Researcher: The target is a DUF4296 domain-containing protein from a Flammeovirgaceae bacterium.

Target sequence: MRRSFYFIICIIMGCNSSSQPPETLLKEVVMSNILLDVHLLESKINTLGRKGDTSFQIYDHFEKLILEKHGVDSLVYTQSLAYYMEHPSLIENIYTIIIDSLVLRESTIRNN

Starting minibinder sequence: QKPPFWLSDLLRSAVEKFSGDSPQAAGIWYRLDILERLARLIVKLSDPEDDEEFQEIKFYAKAVEAAEDGDDDGDDEDEFFEILEEKIKE

The predicted pose of the binder on its target:
């Protein structure tokens, strides 16, 4: 009885952590716009050559500024990201949108 | 302190966990490779000296590093304001 009870609790907690969409799920386009900016941030930090705790502090600071720019609550962003990361077809759609945006941006920079 | 919460690393871990060796995983890996190459190219084309966001990142990084090197005897708040004043002069 008690062994079965603990086993059931562990299964339920493990299965329900991110299996359902959050109540306020960011739309794929909105998520794509945020993740585009975050990927560019990562590339800039990498170009700067910082490592370790310094790079994480920079990432945390500017990620918050990115969320503020998009008017998105940090908890809503985190919950939405966790949901999308568990759903490969949704990830694929989001990253197709991001790539299309980056191609356009590269073309714009190159022609200016 | 958290392990790298770099979006690219998190995505890679998620693809391994939820897609495994499927054809869908291959498609996502392909897109990630393209994305990383495009992001690097865009940063190169934008010239870091003319990129306002990059200069803000550089400025903030110097402030963080100065705070770490400034293991002084005083309050952290006072140290922070001192570092900020030095940054303003630059």
């Amino acid at each position: 009885m008690r062994r079965s009870f603990y086993f059931i609790i562990c299964i339920i907690m493990g299965c329900n952590s991110s299996s359902q969409p959050p109540e306020t799920l960011l739309k794929e386009v909105v998520m794509s716009n945020i993740l585009l900016d975050v990927h560019l941030l990562e590339s800039k930090i990498n170009t700067l050559g910082r490592k370790g705790d310094t790079s994480f502090q920079i990432y945390d600071h500017f990620e918050k500024l990115i969320l503020e720019k998009h008017g998105v609550d940090s908890l809503v962003y985190t919950q939405s990201l966790a949901y999308y990361m568990e759903h490969p077809s949704l990830i694929e759609n989001i990253y197709t949108i991001i790539i299309d945006s980056l191609v356009l941006r590269e073309s714009t920079i190159r022609n200016n | 302190q958290k392990p790298p919460f770099w979006l690219s690393d998190l995505l890679r871990s998620a693809v391994e966990k939820f897609s495994g060796d499927s054809p869908q995983a291959a498609g996502i890996w392909y897109r990630l490779d393209i994305l990383e190459r495009l992001a690097r190219l865009i940063v190169k084309l934008s010239d870091p000296e003319d990129d306002e966001e990059f200069q803000e990142i550089k400025f903030y990084a110097k402030a963080v590093e100065a705070a770490e090197d400034g293991d002084d005897d005083g309050d952290d708040e006072d140290e922070f304001f001192e570092i900020l004043e030095e940054k303003i002069k630059e």

Modeller: All the structures here are predicted, and every binding outcome is computed from them rather than measured.

Researcher: What does mutating the binder's Asp76 to Leu do?

Modeller: The ranking is unchanged, so the starting design remains the parent sequence. Position 76 lies in a loop where neither side chain keeps contact with the target, which probably explains the indifference.

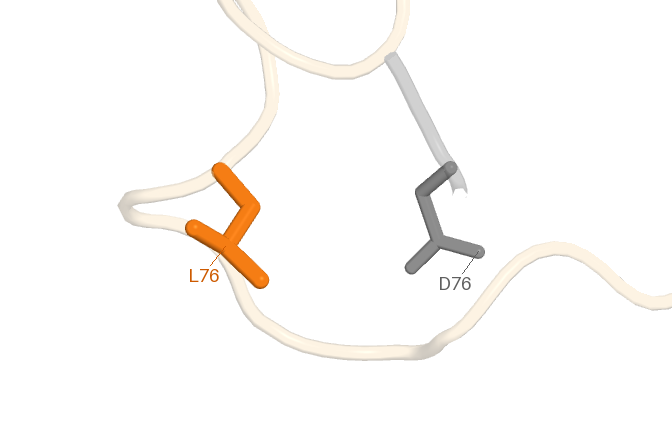
Asp76 to Leu, with the old side chain in gray overlaid on the new pose and the new one in orange; target residues, blue in close-ups, are too distant to appear. The close-ups each come from a single predicted structure, whose polar contacts are dashed; the description keeps to bonds found in a majority of the models.

Researcher: How about Leu11 to Met, Phe18 to Val, Arg31 to Ile and Ile42 to Trp in the binder?

Modeller: Together they rank lower. In helix 2, Arg31 had a salt bridge to the target's Glu92 and a hydrogen bond to its Thr96; Ile can form neither and rests against target Tyr95. Met11 keeps the same partners, while Val18 and Trp42 add some. The lost polar contacts may outweigh those gains, though no mutation is isolated.

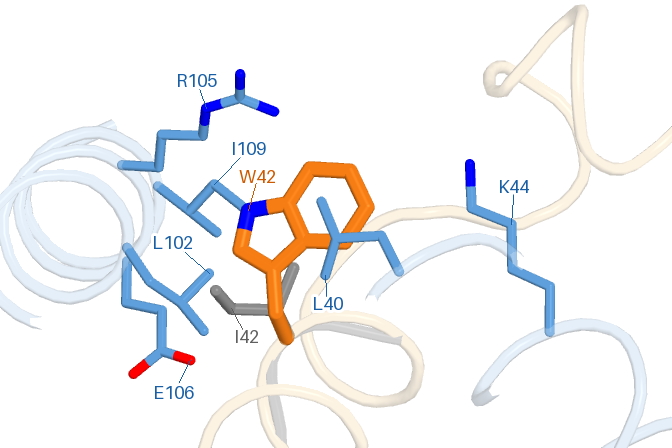
Ile42 to Trp, with target Leu40, Leu102, Arg105, Glu106 and Ile109.

Researcher: And Phe5 to Leu, Ala14 to Val, Leu41 to Met and Glu53 to Leu?

Modeller: This set ranks below the parent sequence. Loop residue Phe5 lay against target Tyr59 and made a backbone hydrogen bond with it, whereas Leu only grazes it. Position 53 trades a salt bridge with target Lys44 for contact with target Phe62. Val14 and Met41 keep their partners, but the cost cannot be assigned to one site.

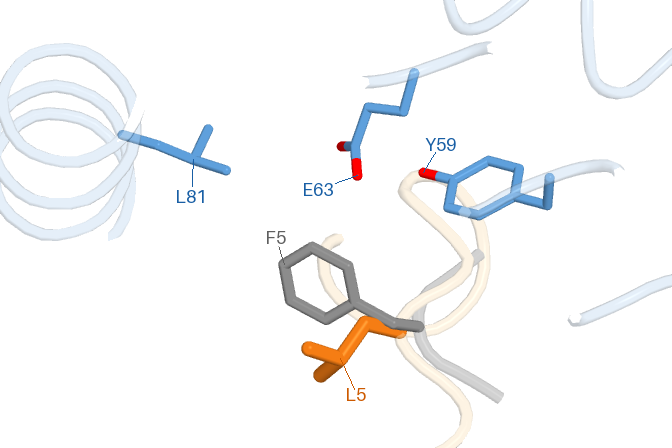
Phe5 to Leu, near target Tyr59, Glu63 and Leu81.

Researcher: What happens with Glu65 to Asp alone?

Modeller: It ranks about the same. Both acids reach from helix 3 to form a salt bridge with target Arg50, so the shorter side chain appears adequate.

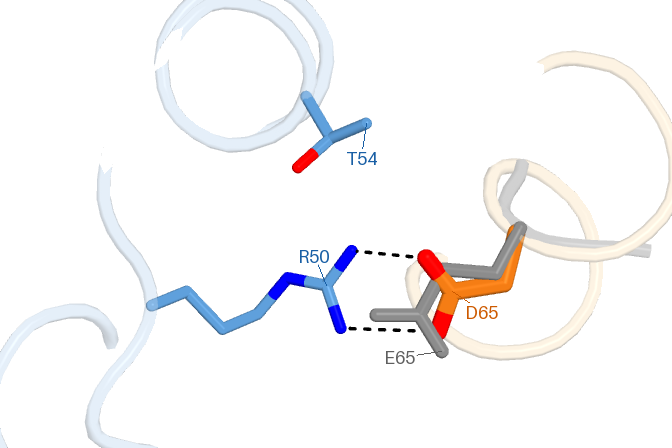
Glu65 to Asp, beside target Arg50 and Thr54.

Researcher: And Ile42 to Arg?

Modeller: That mutation ranks lower. From helix 2, Ile42 nestled against the target's Leu102, Arg105 and Glu106. Arg gains a salt bridge to that glutamate and touches target Leu40, but leaves Leu102 and brings a positive charge close to Arg105. Repulsion and lost hydrophobic packing plausibly cost more than the bridge returns.

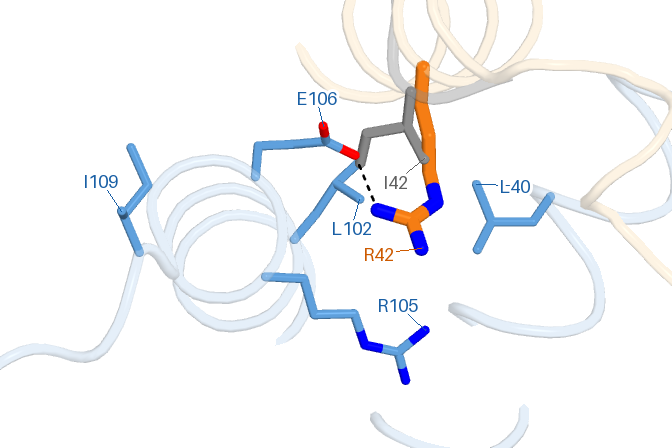
Ile42 to Arg, among target Leu40, Leu102, Arg105 and Glu106.

Researcher: The next round combines Arg40 to His, Val43 to Ala, Phe54 to Tyr and Glu68 to Gln.

Modeller: The design ranks lower. Val43 in helix 2 covered the target's Ser43, Lys44 and Thr47, and the smaller Ala no longer reaches the threonine. Tyr54 keeps the old ring's partners, while binder positions 40 and 68 stay marginal. Thinner packing is one possible cause.

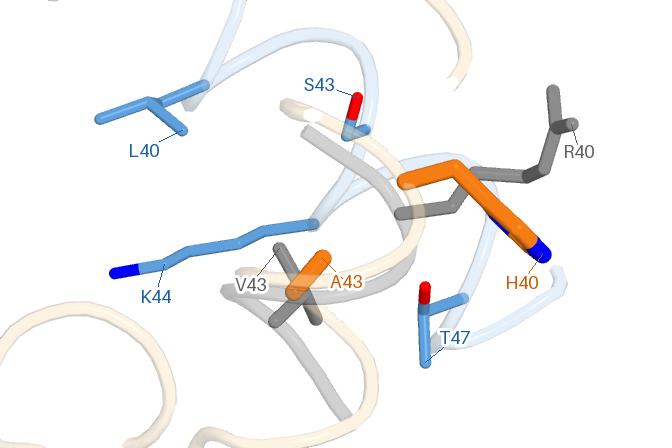
Val43 to Ala and Arg40 to His, with target Leu40, Ser43, Lys44 and Thr47.

Researcher: What about Phe5 to Val, Gly27 to Leu, Leu38 to Phe and Val43 to Ala?

Modeller: These also rank lower. Val5 loses the packing and backbone hydrogen bond with target Tyr59, and Ala43 retains only target Ser43. Leu27 now leans on target Glu92 and Phe38 adds target Val103, but those contacts apparently do not compensate.

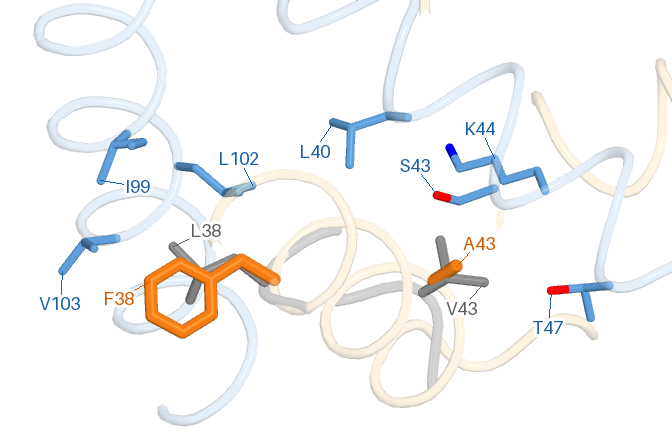
Val43 to Ala and Leu38 to Phe, with target Ser43, Lys44, Thr47, Leu102 and Val103.

Researcher: How do Trp6 to Phe, Ala39 to Gln, Tyr60 to Met and Glu68 to Lys fare?

Modeller: They come out level with the parent sequence and are not kept. In helix 1, Phe6 retains the target's Glu42 and exchanges its Ile45 for Ser55, Phe56 and Tyr59. Met60 preserves the tyrosine's partners, and Lys68 stays peripheral. Gln39 touches target His39 and Ser43 but loses a backbone hydrogen bond to the serine. Gains and losses may cancel.

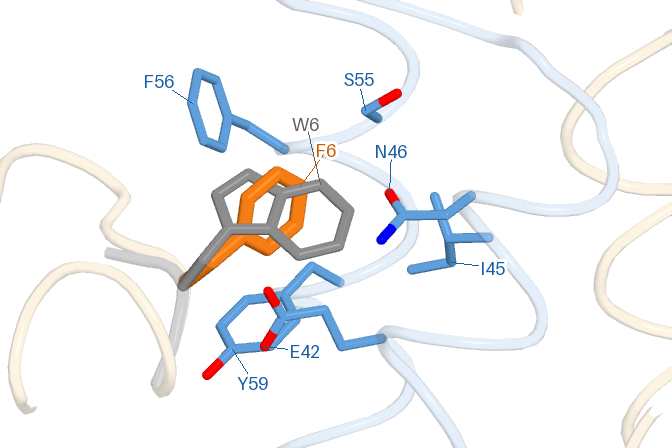
Trp6 to Phe, with target Glu42, Ile45, Ser55, Phe56 and Tyr59.

Researcher: What does Ile28 to Leu do?

Modeller: The ranking holds steady. Either isomer in helix 2 fits against target Pro88, Ile91 and Glu92, suggesting that the exact branching matters little here.

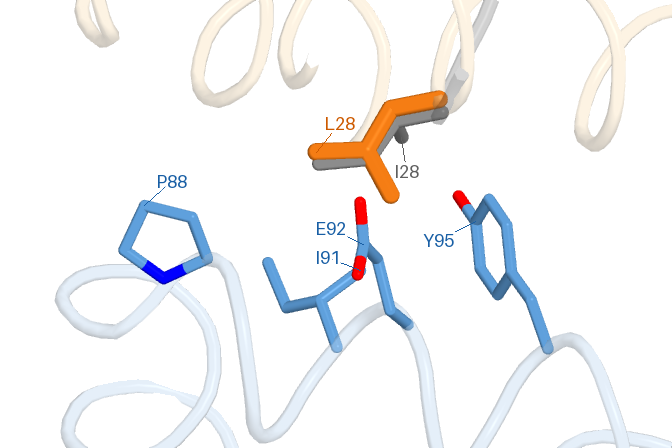
Ile28 to Leu, with target Pro88, Ile91, Glu92 and Tyr95.

Researcher: And Ile34 to Val?

Modeller: Again there is no real change. Val is one carbon smaller but still reaches target Ile99 from helix 2, preserving the hydrophobic contact.

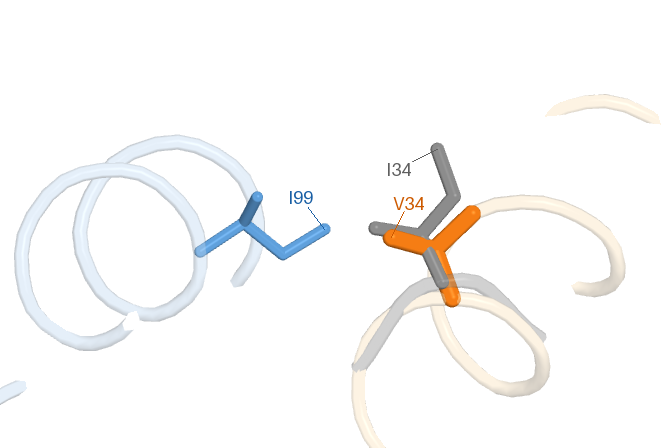
Ile34 to Val, beside target Ile99.

Researcher: What comes of Phe5 to Trp, Leu10 to Glu, Leu41 to Phe and Glu65 to Met?

Modeller: That design ranks far lower. Although aromatic, Trp5 fails to keep the hold on target Tyr59. Glu10 puts a charge near the target's hydrophobic Leu81 and Met85, where shedding water could be costly, though it only brushes them. Met65 touches target Arg50 without the salt bridge, and Phe41 still meets target Glu106. Several of these could contribute.

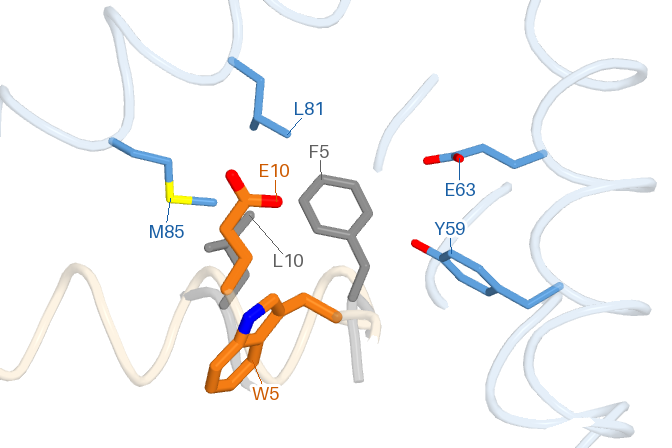
Phe5 to Trp and Leu10 to Glu, with target Tyr59, Glu63, Leu81 and Met85.

Researcher: Next come Leu7 to Arg, Ser19 to His, Gly27 to Lys and Val43 to His.

Modeller: The combination ranks lower. Leu7 in helix 1 sat among the target's Leu35, Val38, His39 and Leu81. Arg keeps only Val38 of those, while forming a salt bridge to target Glu63 and a hydrogen bond to target Tyr77. His19 stays on target Pro88, Lys27 meets target Glu92, and His43 hydrogen-bonds to target Thr47. The new polar bonds may be poor payment for disturbing a largely hydrophobic pocket.

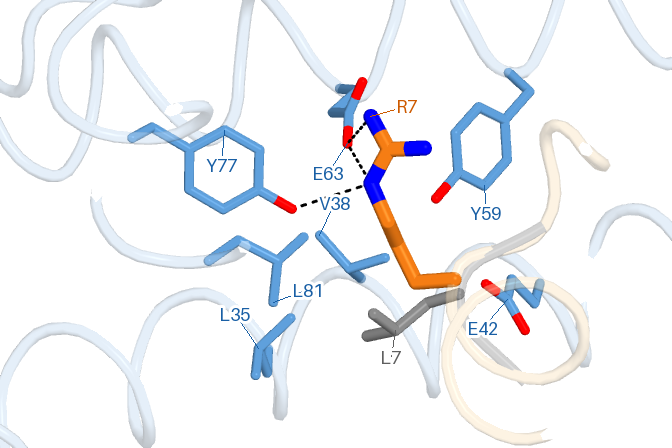
Leu7 to Arg, among target Leu35, Val38, Glu63, Tyr77 and Leu81.

Researcher: How about Leu35 to Met, Leu38 to Met, Glu53 to Pro and Val64 to Glu?

Modeller: They rank on a par with the parent sequence. The methionines in helix 2 still cover target His39, Tyr95 and Leu102, while Glu64 hardly reaches target Gln57. The salt bridges from binder positions 53 and 65 to target Lys44 and Arg50 both disappear, suggesting that neither is essential.

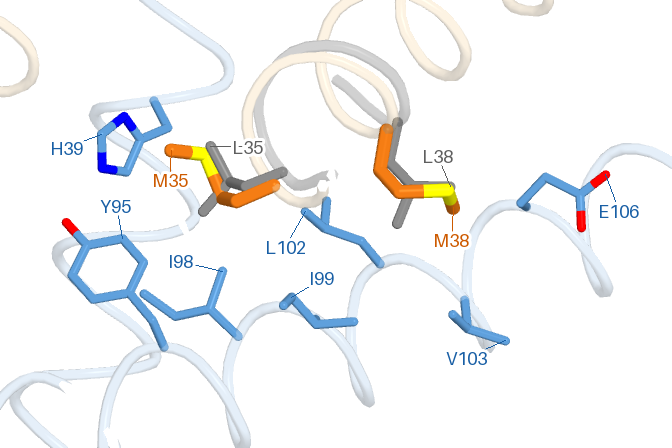
Leu35 to Met and Leu38 to Met, with target His39, Tyr95, Ile98, Leu102 and Val103.

Researcher: What about Arg31 to Asn by itself?

Modeller: It ranks much lower. Arg31 bridged to the target's Glu92, hydrogen-bonded to its Thr96 and lay against its Ile99; the short, neutral Asn holds no lasting contact. The binder also shifts, and its Leu7 loses target Leu35 and Val38. With only one mutation involved, this points to Arg31 as an anchor for the pose.

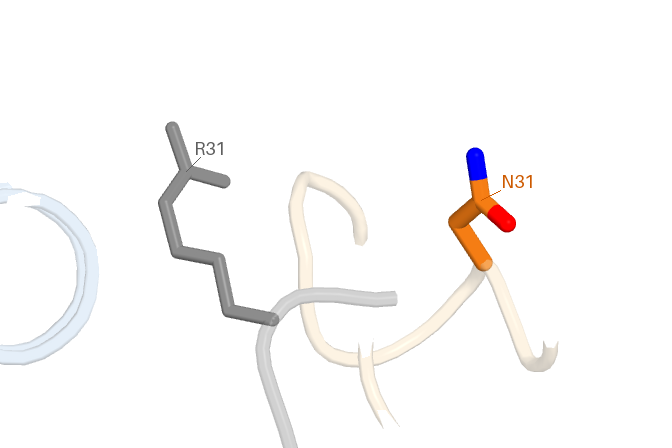
Arg31 to Asn, with the old binder overlaid on the new pose and no target residue near enough to draw.

Researcher: And Leu11 to Phe, Glu53 to Asp, Ile57 to Pro and Ala61 to Met?

Modeller: The ranking falls sharply. Binder positions 53, 57 and 61, all in helix 3, disengage, and the pose moves. Ile57 had fitted against target Leu41, Lys44 and Phe62; proline, lacking a backbone amide hydrogen, may distort the helix there. Phe11 adds target Leu35 and Leu81, but its own effect cannot be separated.

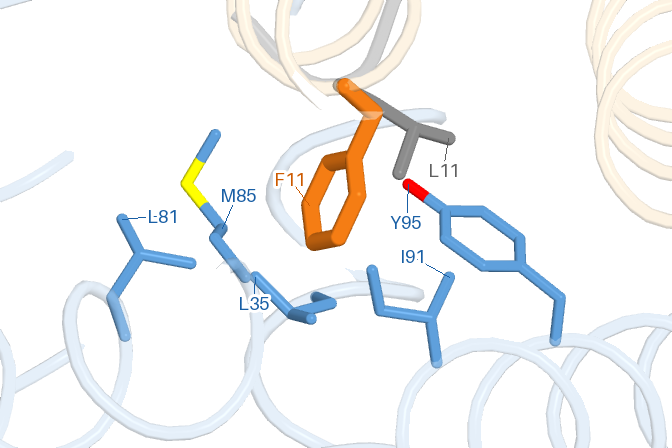
Leu11 to Phe, among target Leu35, Leu81, Met85, Ile91 and Tyr95.

Researcher: What follows from Trp6 to Lys, Ile34 to Thr, Val43 to Ser and Glu68 to Ser?

Modeller: This ranks lower, leaving the starting design as the parent sequence. Lys6 swaps target Ile45 for Tyr59, and Thr34 sets a hydroxyl-bearing side chain against target Ile99. Binder Ser43 replaces the valine's packing with a hydrogen bond to the target's own Ser43, while Ser68 is out of contact. Reduced hydrophobic burial is a plausible shared cause.

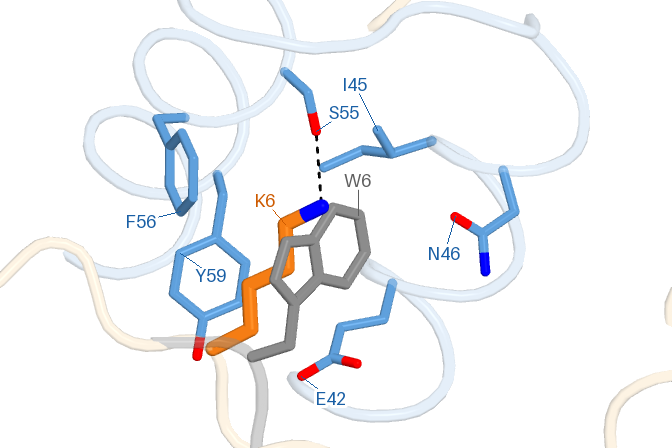
Trp6 to Lys, with target Glu42, Ile45, Phe56 and Tyr59.

Researcher: How do Pro3 to Asp, Leu11 to Val, Gly27 to Arg and Tyr60 to Phe fare?

Modeller: They rank higher, and all four enter the parent sequence. Where Pro3 had no stable contact, Asp reaches from the loop to target Asn46 and forms a salt bridge with target Lys51. Arg27 in helix 2 adds a bridge to target Glu92. Val11 keeps target Met85 and Tyr95 but loses Ile91, and Phe60 retains target Ile58, His61 and Phe62. The new charge pairs may help, but neighbouring binder residues 4 to 6 also change partners, so the credit stays with the group.

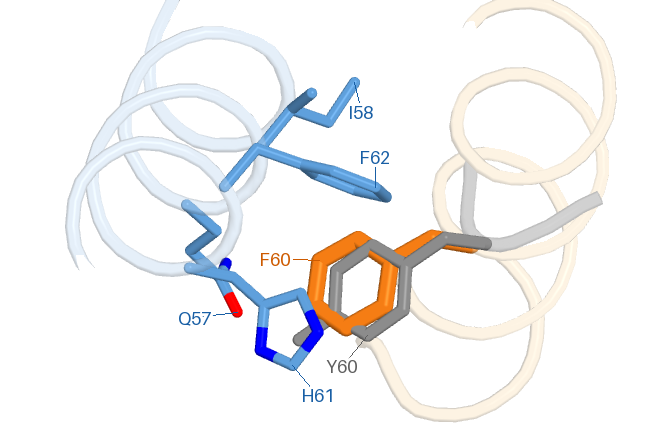
Tyr60 to Phe, with target Gln57, Ile58, His61 and Phe62.

Researcher: On that parent sequence, what does Trp6 to Asp do?

Modeller: It ranks about the same and is not carried forward. Trp6 in this parent sequence lies against target Ser55, Phe56 and Tyr59. Asp gives those up and sits near the like charge of target Glu42, and binder Asp3 loses its salt bridge. Binder Phe5 regains target Tyr59, but the contacts do not really explain the tolerance.

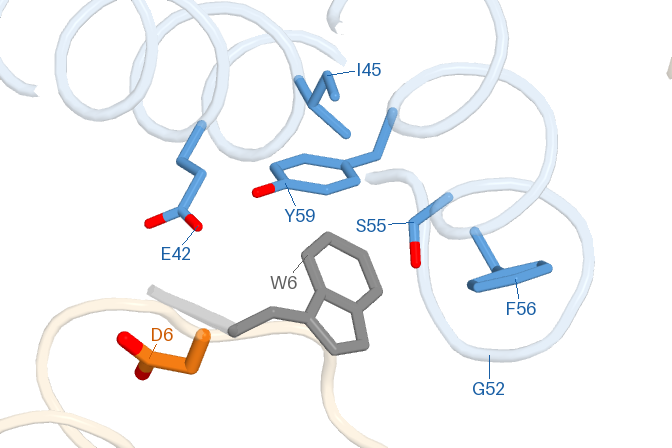
Trp6 to Asp, with target Glu42, Ser55, Phe56 and Tyr59.

Researcher: And Trp6 to Phe alone?

Modeller: This ranks higher and becomes the parent sequence. Phe keeps the backbone hydrogen bond to target Glu42 and the contacts with target Ser55, Phe56 and Tyr59. Binder Phe5 now touches that glutamate and binder Ser8 gains a backbone hydrogen bond to it, although helix 2 loses contacts with target Ser43 and Ile109. The smaller ring may seat helix 1 better. The same mutation brought no net gain earlier, with three companions and a different parent sequence.

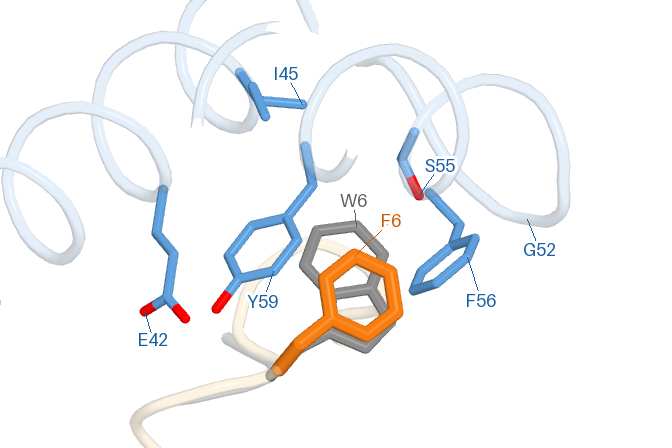
Trp6 to Phe, with target Glu42, Ser55, Phe56 and Tyr59.

Researcher: Which design is best overall?

Modeller: The one carrying Pro3 to Asp, Trp6 to Phe, Leu11 to Val, Gly27 to Arg and Tyr60 to Phe. It ranks far higher than the start, and its interface is predicted with confidence.

Final sequence: QKDPFFLSDLVRSAVEKFSGDSPQAARIWYRLDILERLARLIVKLSDPEDDEEFQEIKFFAKAVEAAEDGDDDGDDEDEFFEILEEKIKE

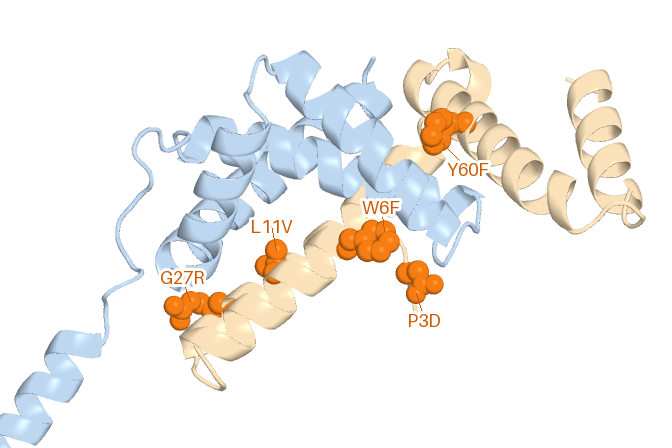
The final complex, with the target in pale blue, the binder in pale orange and side chains that differ from the start as orange spheres.

Researcher: So what does this target want from a binder?

Modeller: The predictions favor hydrophobic contacts from all three helices, supported by well-placed charges. In helix 1, that means Phe6 against target Phe56 and Tyr59, Leu7 against target Leu35 and Val38, a nonpolar residue 11 on target Met85 and Tyr95, and backbone hydrogen bonds to target Glu42.

In helix 2, they favor the long, positive Arg31 at target Glu92 and Thr96, joined by Arg27 in the best design. Nonpolar side chains suit binder positions 28, 34, 35, 38, 42 and 43, with conservative swaps tolerated at the first four. In helix 3, Phe54, Ile57 and Phe60 cover the target around Leu48 and Phe62, while the salt bridges from Glu53 and Glu65 look dispensable.

The predictions argue most directly against a short, neutral residue at binder position 31 or an arginine at 42. From grouped mutations only, they also disfavor replacing Phe5, shrinking Val43, charging positions 7 or 10, and putting proline at 57.